# A minibinder against the mannose-specific IIB component

The binder covered two helices and their neighbouring loops on its target, the mannose-specific IIB component of a phosphotransferase system (PTS) from the Terrabacteria group. Methionine, alanine, isoleucine and glycine formed the nonpolar part of this surface, bordered by arginines and lysines. All structures and changes in binding described here were predicted, not measured.

Target sequence: MIKALHLDDRLIHGQVAISWTRFLDANVLLVINDEIMKNEMRKKALKMAVPPGVKYGFRGVEEGIAFLNGPESQKYRIMALVSTPVDAAKVCKGVNGIERLTVGGVRKKADYITDNLNLTKEDVEALLSVVEAGIPVGMLPTPRDKFVNLEKLLRKASENREG

Starting binder, 87 residues: DEEEDAFEEFALKMIEALYEFVRELEKMIEKGAPEEEFEALLEVIEDLIEDAQELVDENGLKEFYKKLKKIQRRYNRLKRKVRRRFR

Predicted structure:
């Protein structure tokens, strides 16, 4: 079953691999990303730093949604990871029972919003579509942080970009 | 404690991965690999160094600073060799 859906453009790093997996009691980290499916070198790099008791899985967006909705996923305790707001929106809307979207960071894109979130107009619209679907979206870089709801910030950003 | 030990173990695995990718970069340079093959490997190494540095800084894993500094210097020398070849 899915324990969390997390957006971080670095996908798997120390906070995800150690802090999040321990907090969630997750035994699978599922990377949902179309580009990673074509990048064997990046997959190899991610697999070399696997913590004990955790397995990494890799799926494209459509296959990941289907897997998470299917019966096989119920055998595992899954943290699902997406690297872009657009993919996060697709997964949030496509997978049944997503309670919230947590954001670790989106740091490698053009500047738009805040110190920790560099979002394009398309990214803002994607995250707002998750909010409109009734799914809370918030910053939560580590499980020890407070969930900081992003709705007001995203709506302000959308208004500033409508020119 | 138990989480701190896990971060140390993870840092060791990241450093082992970095050594392997830096060694792969050396082999590609020795073979005279074409320019387009280097871009993916350079990006992976830079991402791993950044991730490892953040991990050790955030968790006070100072025992790894010397290893990461040595890896960074070795990588920088190899990256300059790549840049000279394709300048």
């Amino acid at each position: 079953m899915i324990k969390a859906l997390h957006l971080d453009d670095r996908l798997i790093h120390g906070q995800v691999a150690i802090s999040w997996t321990r907090f969630l009691d997750a035994n699978v980290l599922l990377v949902i990303n179309d580009e990673i499916m074509k990048n064997e070198m990046r997959k190899k790099a991610l697999k070399m730093a696997v913590p004990p008791g955790v397995k990494y899985g890799f799926r494209g967006v459509e296959e990941g949604i289907a897997f998470l909705n299917g019966p096989e996923s119920q055998k595992y305790r899954i943290m699902a990871l997406v690297s872009t707001p657009v993919d996060a929106a697709k997964v949030c809307k496509g997978v049944n029972g997503i309670e919230r979207l947590t954001v670790g960071g989106v740091r490698k894109k053009a500047d738009y919003i805040t110190d920790n979130l560099n979002l394009t107009k398309e990214d803002v619209e994607a995250l707002l579509s998750v909010v409109e679907a009734g799914i809370p979206v918030g910053m939560l870089p580590t499980p020890r942080d407070k969930f900081v709801n992003l709705e007001k910030l995203l709506r302000k950003a959308s208004e500033n970009r409508e020119g | 404690d138990e989480e701190e030990d896990a971060f140390e173990e993870f840092a060791l695995k990241m450093i082992e991965a970095l050594y392997e990718f830096v060694r792969e970069l050396e082999k590609m340079i020795e073979k005279g690999a074409p320019e387009e093959e280097f871009e993916a490997l350079l990006e992976v190494i830079e991402d791993l160094i950044e991730d490892a540095q953040e991990l050790v800084d955030e968790n006070g894993l100072k025992e790894f600073y010397k290893k990461l500094k040595k890896i960074q210097r070795r990588y920088n020398r190899l990256k300059r060799k790549v840049r000279r070849r394709f300048r």

The binder met the target with its first and second helices. Each variant was made from, and compared with, the parent, meaning the best design up to that point. Mutations always refer to the binder.

## The nonpolar patch and its borders

The mutation p.Phe10Tyr added a hydroxyl to a first-helix ring that lay against target Gly14, Ala17, Ile18 and Ala49. With it, the binder was predicted to bind more avidly, and the variant became the parent. Tyrosine kept those contacts and also reached target His13. Its polar tip probably suited the edge of the patch while its ring still covered the nonpolar floor.

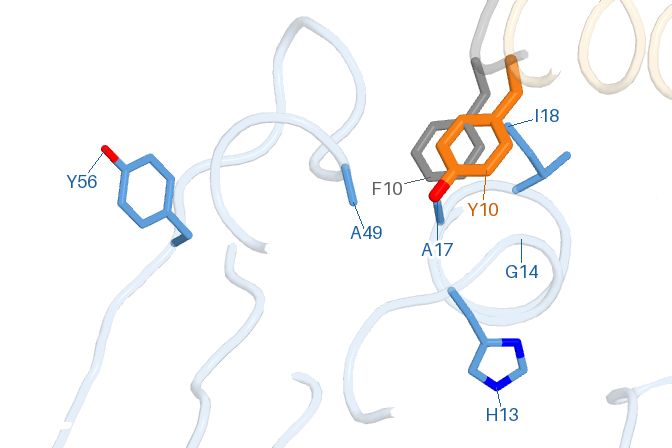
The p.Phe10Tyr site, with the old side chain gray, the new one orange and target residues, including His13, Gly14, Ile18 and Ala49, blue. Throughout, dashed lines are the polar contacts of just the one model drawn; the text counts only contacts that most of the models share.

On the second helix, p.Ala40Lys replaced an alanine that only grazed target Asn39 and Met41. The variant behaved as an improved binder in the prediction and was carried forward. Lysine merely brushed the same residues and target Lys38, so its own contacts did not explain the gain. Elsewhere, binder Met14 settled against target Ala49.

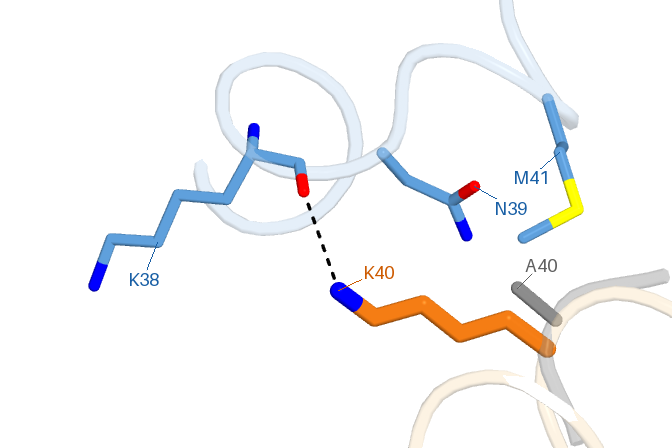
The p.Ala40Lys site beside target Lys38, Asn39 and Met41.

With p.Ala6Leu, a small first-helix residue resting on target Ile18 became bulkier. Checked in silico, this looked like a downgrade, and alanine stayed. Leucine touched target Arg22 as well as Ile18, but binder Met14 lost target Ala49. The extra bulk may have shifted the helix, trading packing at one point for packing at another.

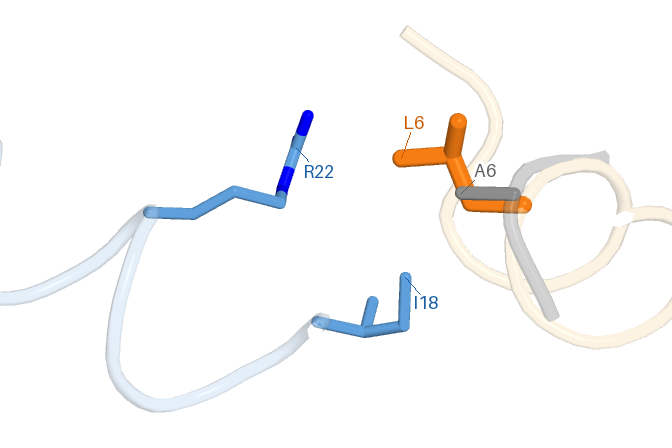
The p.Ala6Leu site with target Ile18 and Arg22.

The pair p.Tyr10Phe/p.Ala17Leu removed the hydroxyl from the ring beside target His13 and enlarged a first-helix alanine lying on target Met48. The predicted call was reduced binding, so the parent stood. Binder Leu17 spanned target Lys44, Ala45 and Met48, but the ring lost target His13 and Ala17, and binder Lys13 lost its hydrogen bonds to the target backbone. Given the earlier comparison of these two rings, the missing hydroxyl was a likely contributor.

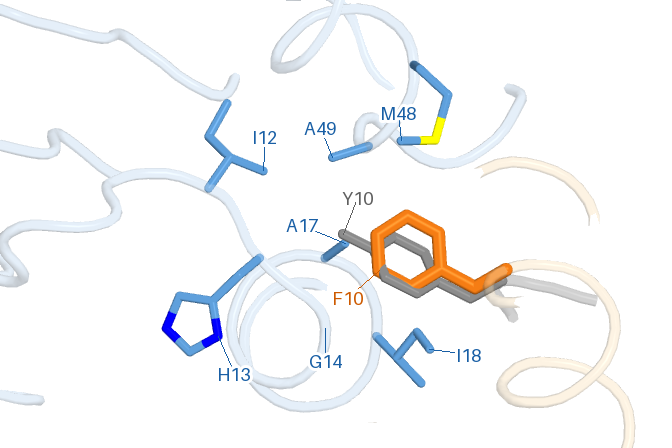
The p.Tyr10Phe site among target His13, Gly14, Ile18, Met48 and Ala49.

In p.Lys13Arg/p.Met14Ala, the outgoing lysine had hydrogen-bonded to the backbone of target Met48 and Val50, and the methionine had leaned on target Ala49. The resulting binder was expected to hold the target more tightly, and both mutations were kept. Binder Arg13 lay along target Met48 and bonded to its backbone, while binder Ala14 scarcely reached it. On the second helix, binder Leu48 and Leu55 met target Met48 and Gly14, respectively. Arginine's broad end group or the room freed by alanine may have improved the fit, but their effects were not separated.

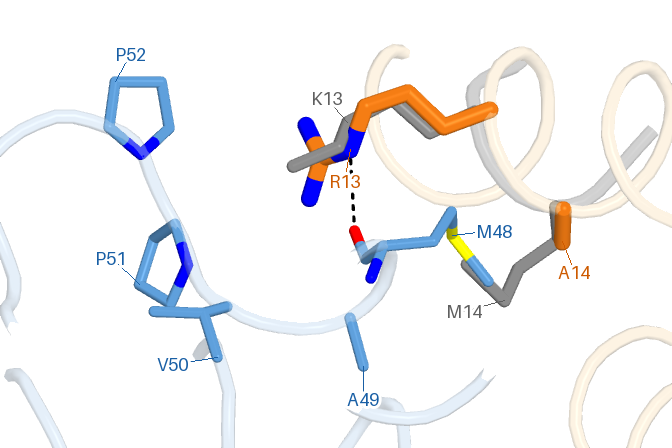
The p.Lys13Arg/p.Met14Ala sites along target Met48 through Pro52.

The mutation p.Phe7Ile swapped a first-helix ring on target Ile18 for a branched aliphatic side chain. The variant was modelled as about equivalent to the parent and was not adopted. Isoleucine still rested on target Ile18, suggesting that this contact needed nonpolar surface more than it needed a ring.

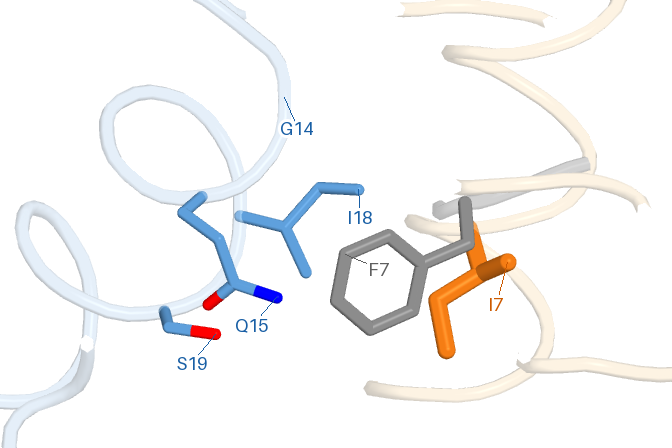
The p.Phe7Ile site near target Gly14, Gln15, Ile18 and Ser19.

## The charged rim and nearby positions

On the second helix, p.Glu54Leu removed a glutamate that formed a salt bridge with target Arg10. In silico, binding looked weaker, and glutamate was retained. Leucine hardly touched the arginine, and binder Tyr10 lost a hydrogen bond to the backbone of target Gly14. A hydrocarbon cannot balance a positive charge, which plausibly accounted for the decline.

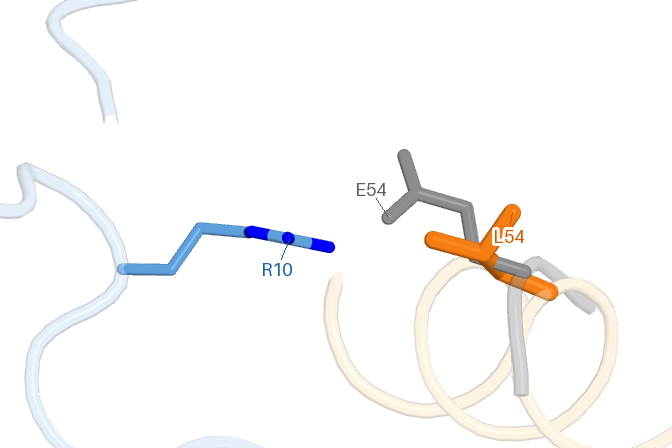
The p.Glu54Leu site opposite target Arg10.

The variant p.Tyr10Met/p.Glu20Gln replaced both the ring bonded to target Gly14 and a first-helix glutamate paired with target Lys44. The prediction was for poorer binding, and neither mutation was kept. Methionine touched target Ile18, Ala49 and Pro51 but left His13, Gly14 and Ala17, while the neutral glutamine made no salt bridge. Either loss could have been responsible.

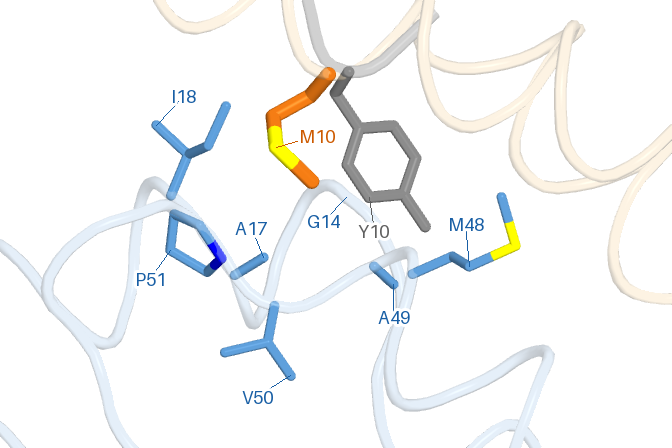
The p.Tyr10Met site with target Gly14, Ile18, Ala49 and Pro51.

In p.Glu43Asp/p.Glu58Asp, two second-helix acids were each shortened by a carbon. Binder Glu43 had formed salt bridges with target Arg42 and Lys108, and binder Glu58 had hydrogen-bonded to target Gln15. The binder was predicted to bind much as before, leaving the parent in place. Binder Asp43 only skimmed target Arg42, and Asp58 had no lasting partner. The lost interactions may have been worth little, as is common where water competes for exposed polar groups.

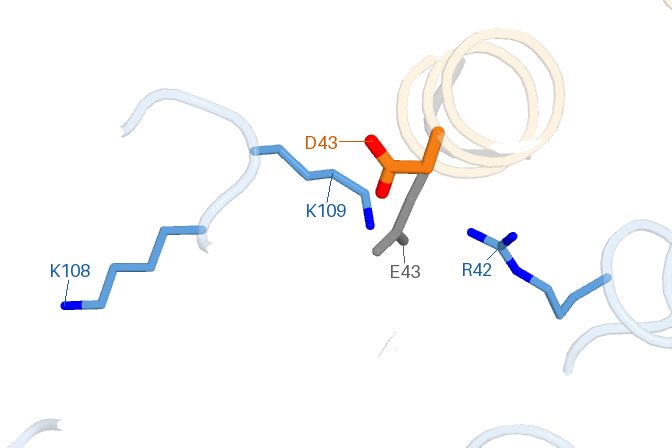
The p.Glu43Asp site near target Arg42, Lys108 and Lys109.

The mutation p.Asp57Glu lengthened a second-helix acid that made no consistent contact with the target. In the model it behaved like the parent, which was retained. Glutamate found no partner either, so an unchanged charge outside the contact surface presumably had little to influence.

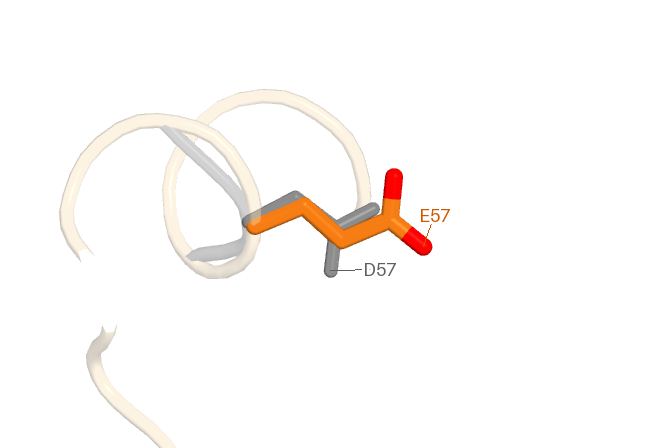
The p.Asp57Glu site, with no target residue near enough to draw.

Next door, p.Glu58Gln removed the charge from the residue bonded to target Gln15. Computationally, it looked like a wash and was not carried forward. The amide preserved the hydrogen bond, suggesting that a negative charge was unnecessary here.

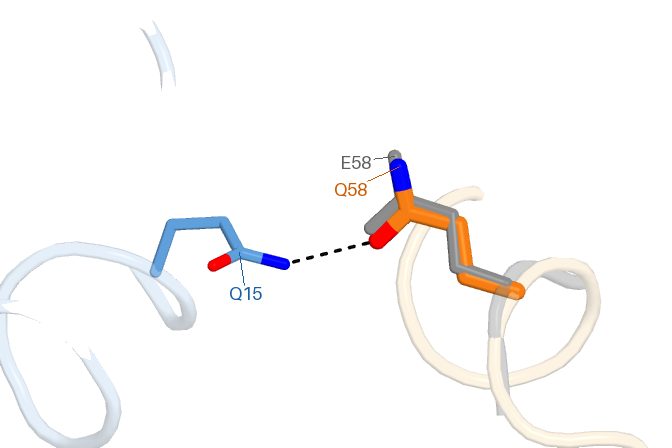
The p.Glu58Gln site facing target Gln15.

## Along the two target helices

The pair p.Ala17Leu/p.Leu41Phe enlarged a residue on each binder helix, the alanine against target Met48 and the leucine against target Met41. The predicted call was enhanced binding, and this variant became the parent. Binder Leu17 covered target Lys44, Ala45 and Met48, while binder Phe41 stayed on target Met41. Methionine is flexible and packs well against both aliphatic and aromatic groups, so fuller coverage was a plausible cause, though neither mutation was tested alone. The same leucine had appeared in a losing pair earlier, a reminder that a combined result need not describe each part.

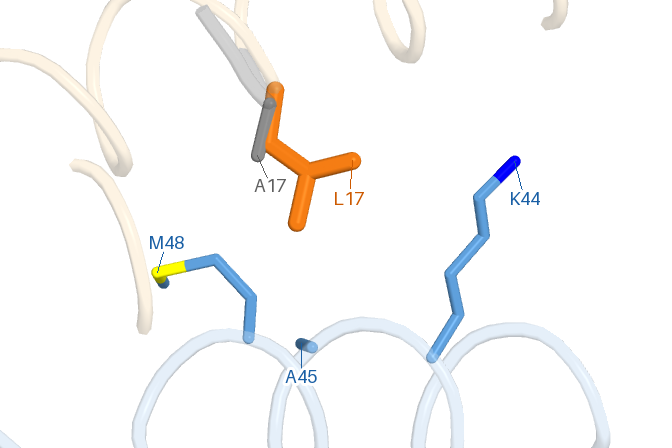
The p.Ala17Leu site over target Lys44, Ala45 and Met48.

With p.Tyr10Val, a short branched residue replaced the ring that contacted target His13, Gly14, Ala17, Ile18 and Ala49. The binder was predicted to bind far less avidly, and tyrosine stayed. Valine reached only target Ile18 and Ala49, and the hydrogen bond to the Gly14 backbone disappeared. It probably left the patch underfilled, and valine's weak preference for helices may have added to the cost.

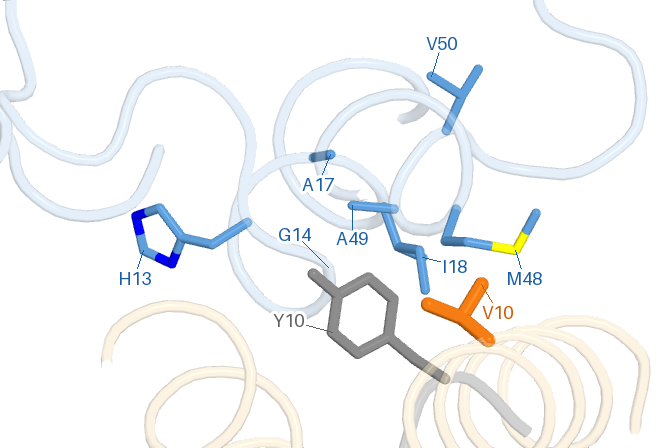
The p.Tyr10Val site among target His13, Gly14, Ala17, Ile18 and Ala49.

The variant p.Glu20Tyr/p.Glu58Asn altered the partners of target Lys44 and Gln15, respectively. It behaved as a compromised binder in the prediction and was set aside. Binder Tyr20 lay on target Met41 and Lys44 without a salt bridge, and binder Asn58 scarcely met target Gln15. Binder Tyr10 also lost target His13, Ala17 and its hydrogen bond to Gly14. Since binder position 58 had tolerated other changes, the new tyrosine was the likelier cause, although it was not isolated.

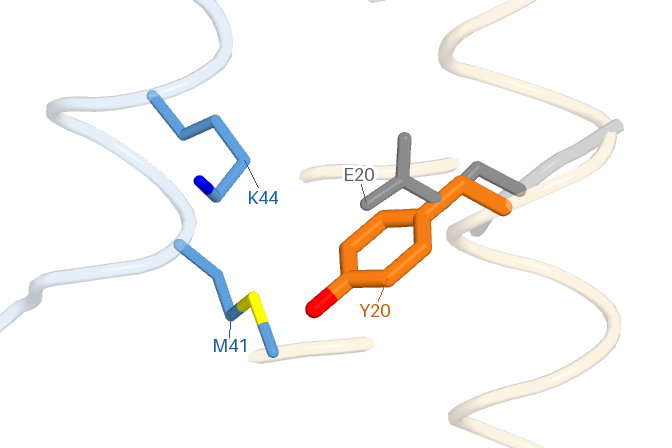
The p.Glu20Tyr site beside target Met41 and Lys44.

The mutation p.Leu48Met changed a second-helix leucine that, in this parent, only brushed target Met48. The in silico check pointed to a downgrade, so leucine remained. The new methionine reached target Ala45, but binder Phe21 lost its contact with that residue, and binder Glu43 no longer lay against target Lys108. Methionine may have competed for surface that was already occupied.

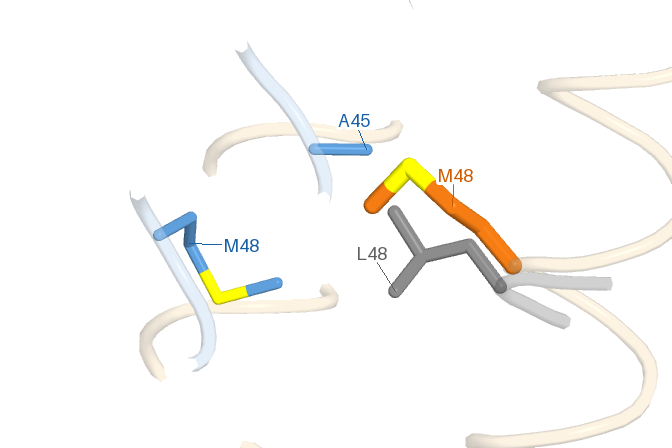
The p.Leu48Met site near target Ala45 and Met48.

Near the binder's amino terminus, p.Glu2Asp shortened an acid in glancing contact with target Arg22. The prediction was essentially no effect on binding, and the parent was kept. Aspartate made the same marginal contact, so side-chain length probably mattered little there.

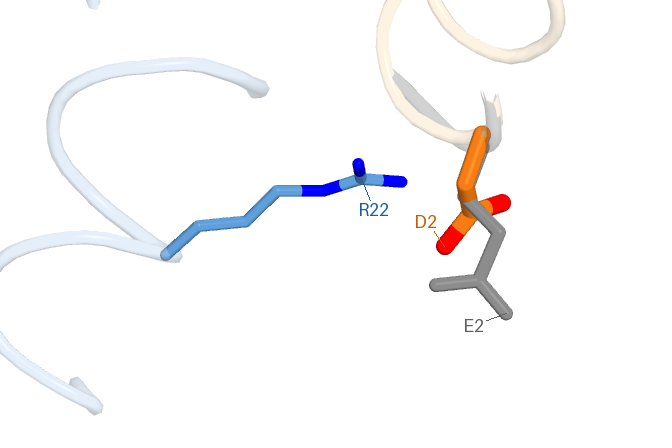
The p.Glu2Asp site next to target Arg22.

## The interface as a whole

The best design carried p.Phe10Tyr/p.Lys13Arg/p.Met14Ala/p.Ala17Leu/p.Ala40Lys/p.Leu41Phe. It was predicted to bind far better than the starting design, with a confidently modelled interface.

Final binder: DEEEDAFEEYALRAIELLYEFVRELEKMIEKGAPEEEFEKFLEVIEDLIEDAQELVDENGLKEFYKKLKKIQRRYNRLKRKVRRRFR

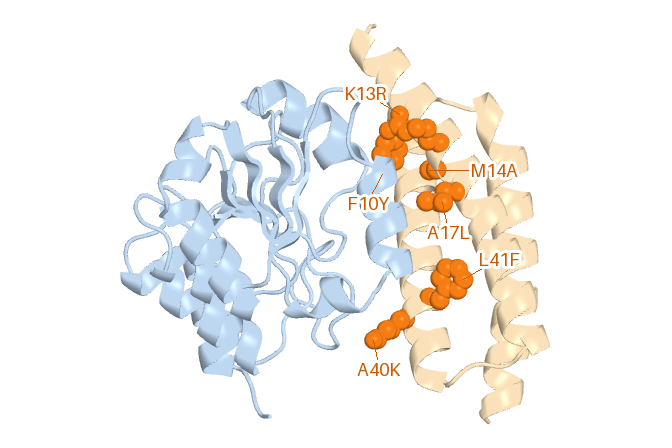
The final complex, with the target pale blue, the binder pale orange and side chains that differ from the start as orange spheres.

The predictions most clearly favored tyrosine at binder position 10, covering target His13, Gly14, Ala17, Ile18 and Ala49 and hydrogen-bonding to the Gly14 backbone. Beside target Ile18, they preferred a small residue at binder position 6 and accepted either phenylalanine or isoleucine at 7. Along the target's Met41 to Ala49 stretch, they favored binder Arg13 together with a small Ala14, and the larger nonpolar pair Leu17 and Phe41. Binder Lys40 also helped, for no evident structural reason.

At the rim, the predictions favored an acid at binder position 54 facing target Arg10, and probably one at 20 facing target Lys44, whereas binder positions 2, 43, 57 and 58 tolerated conservative changes. They argued against leucine at binder positions 6 or 54, methionine at 48 and, above all, a short side chain such as valine in place of the tyrosine at 10.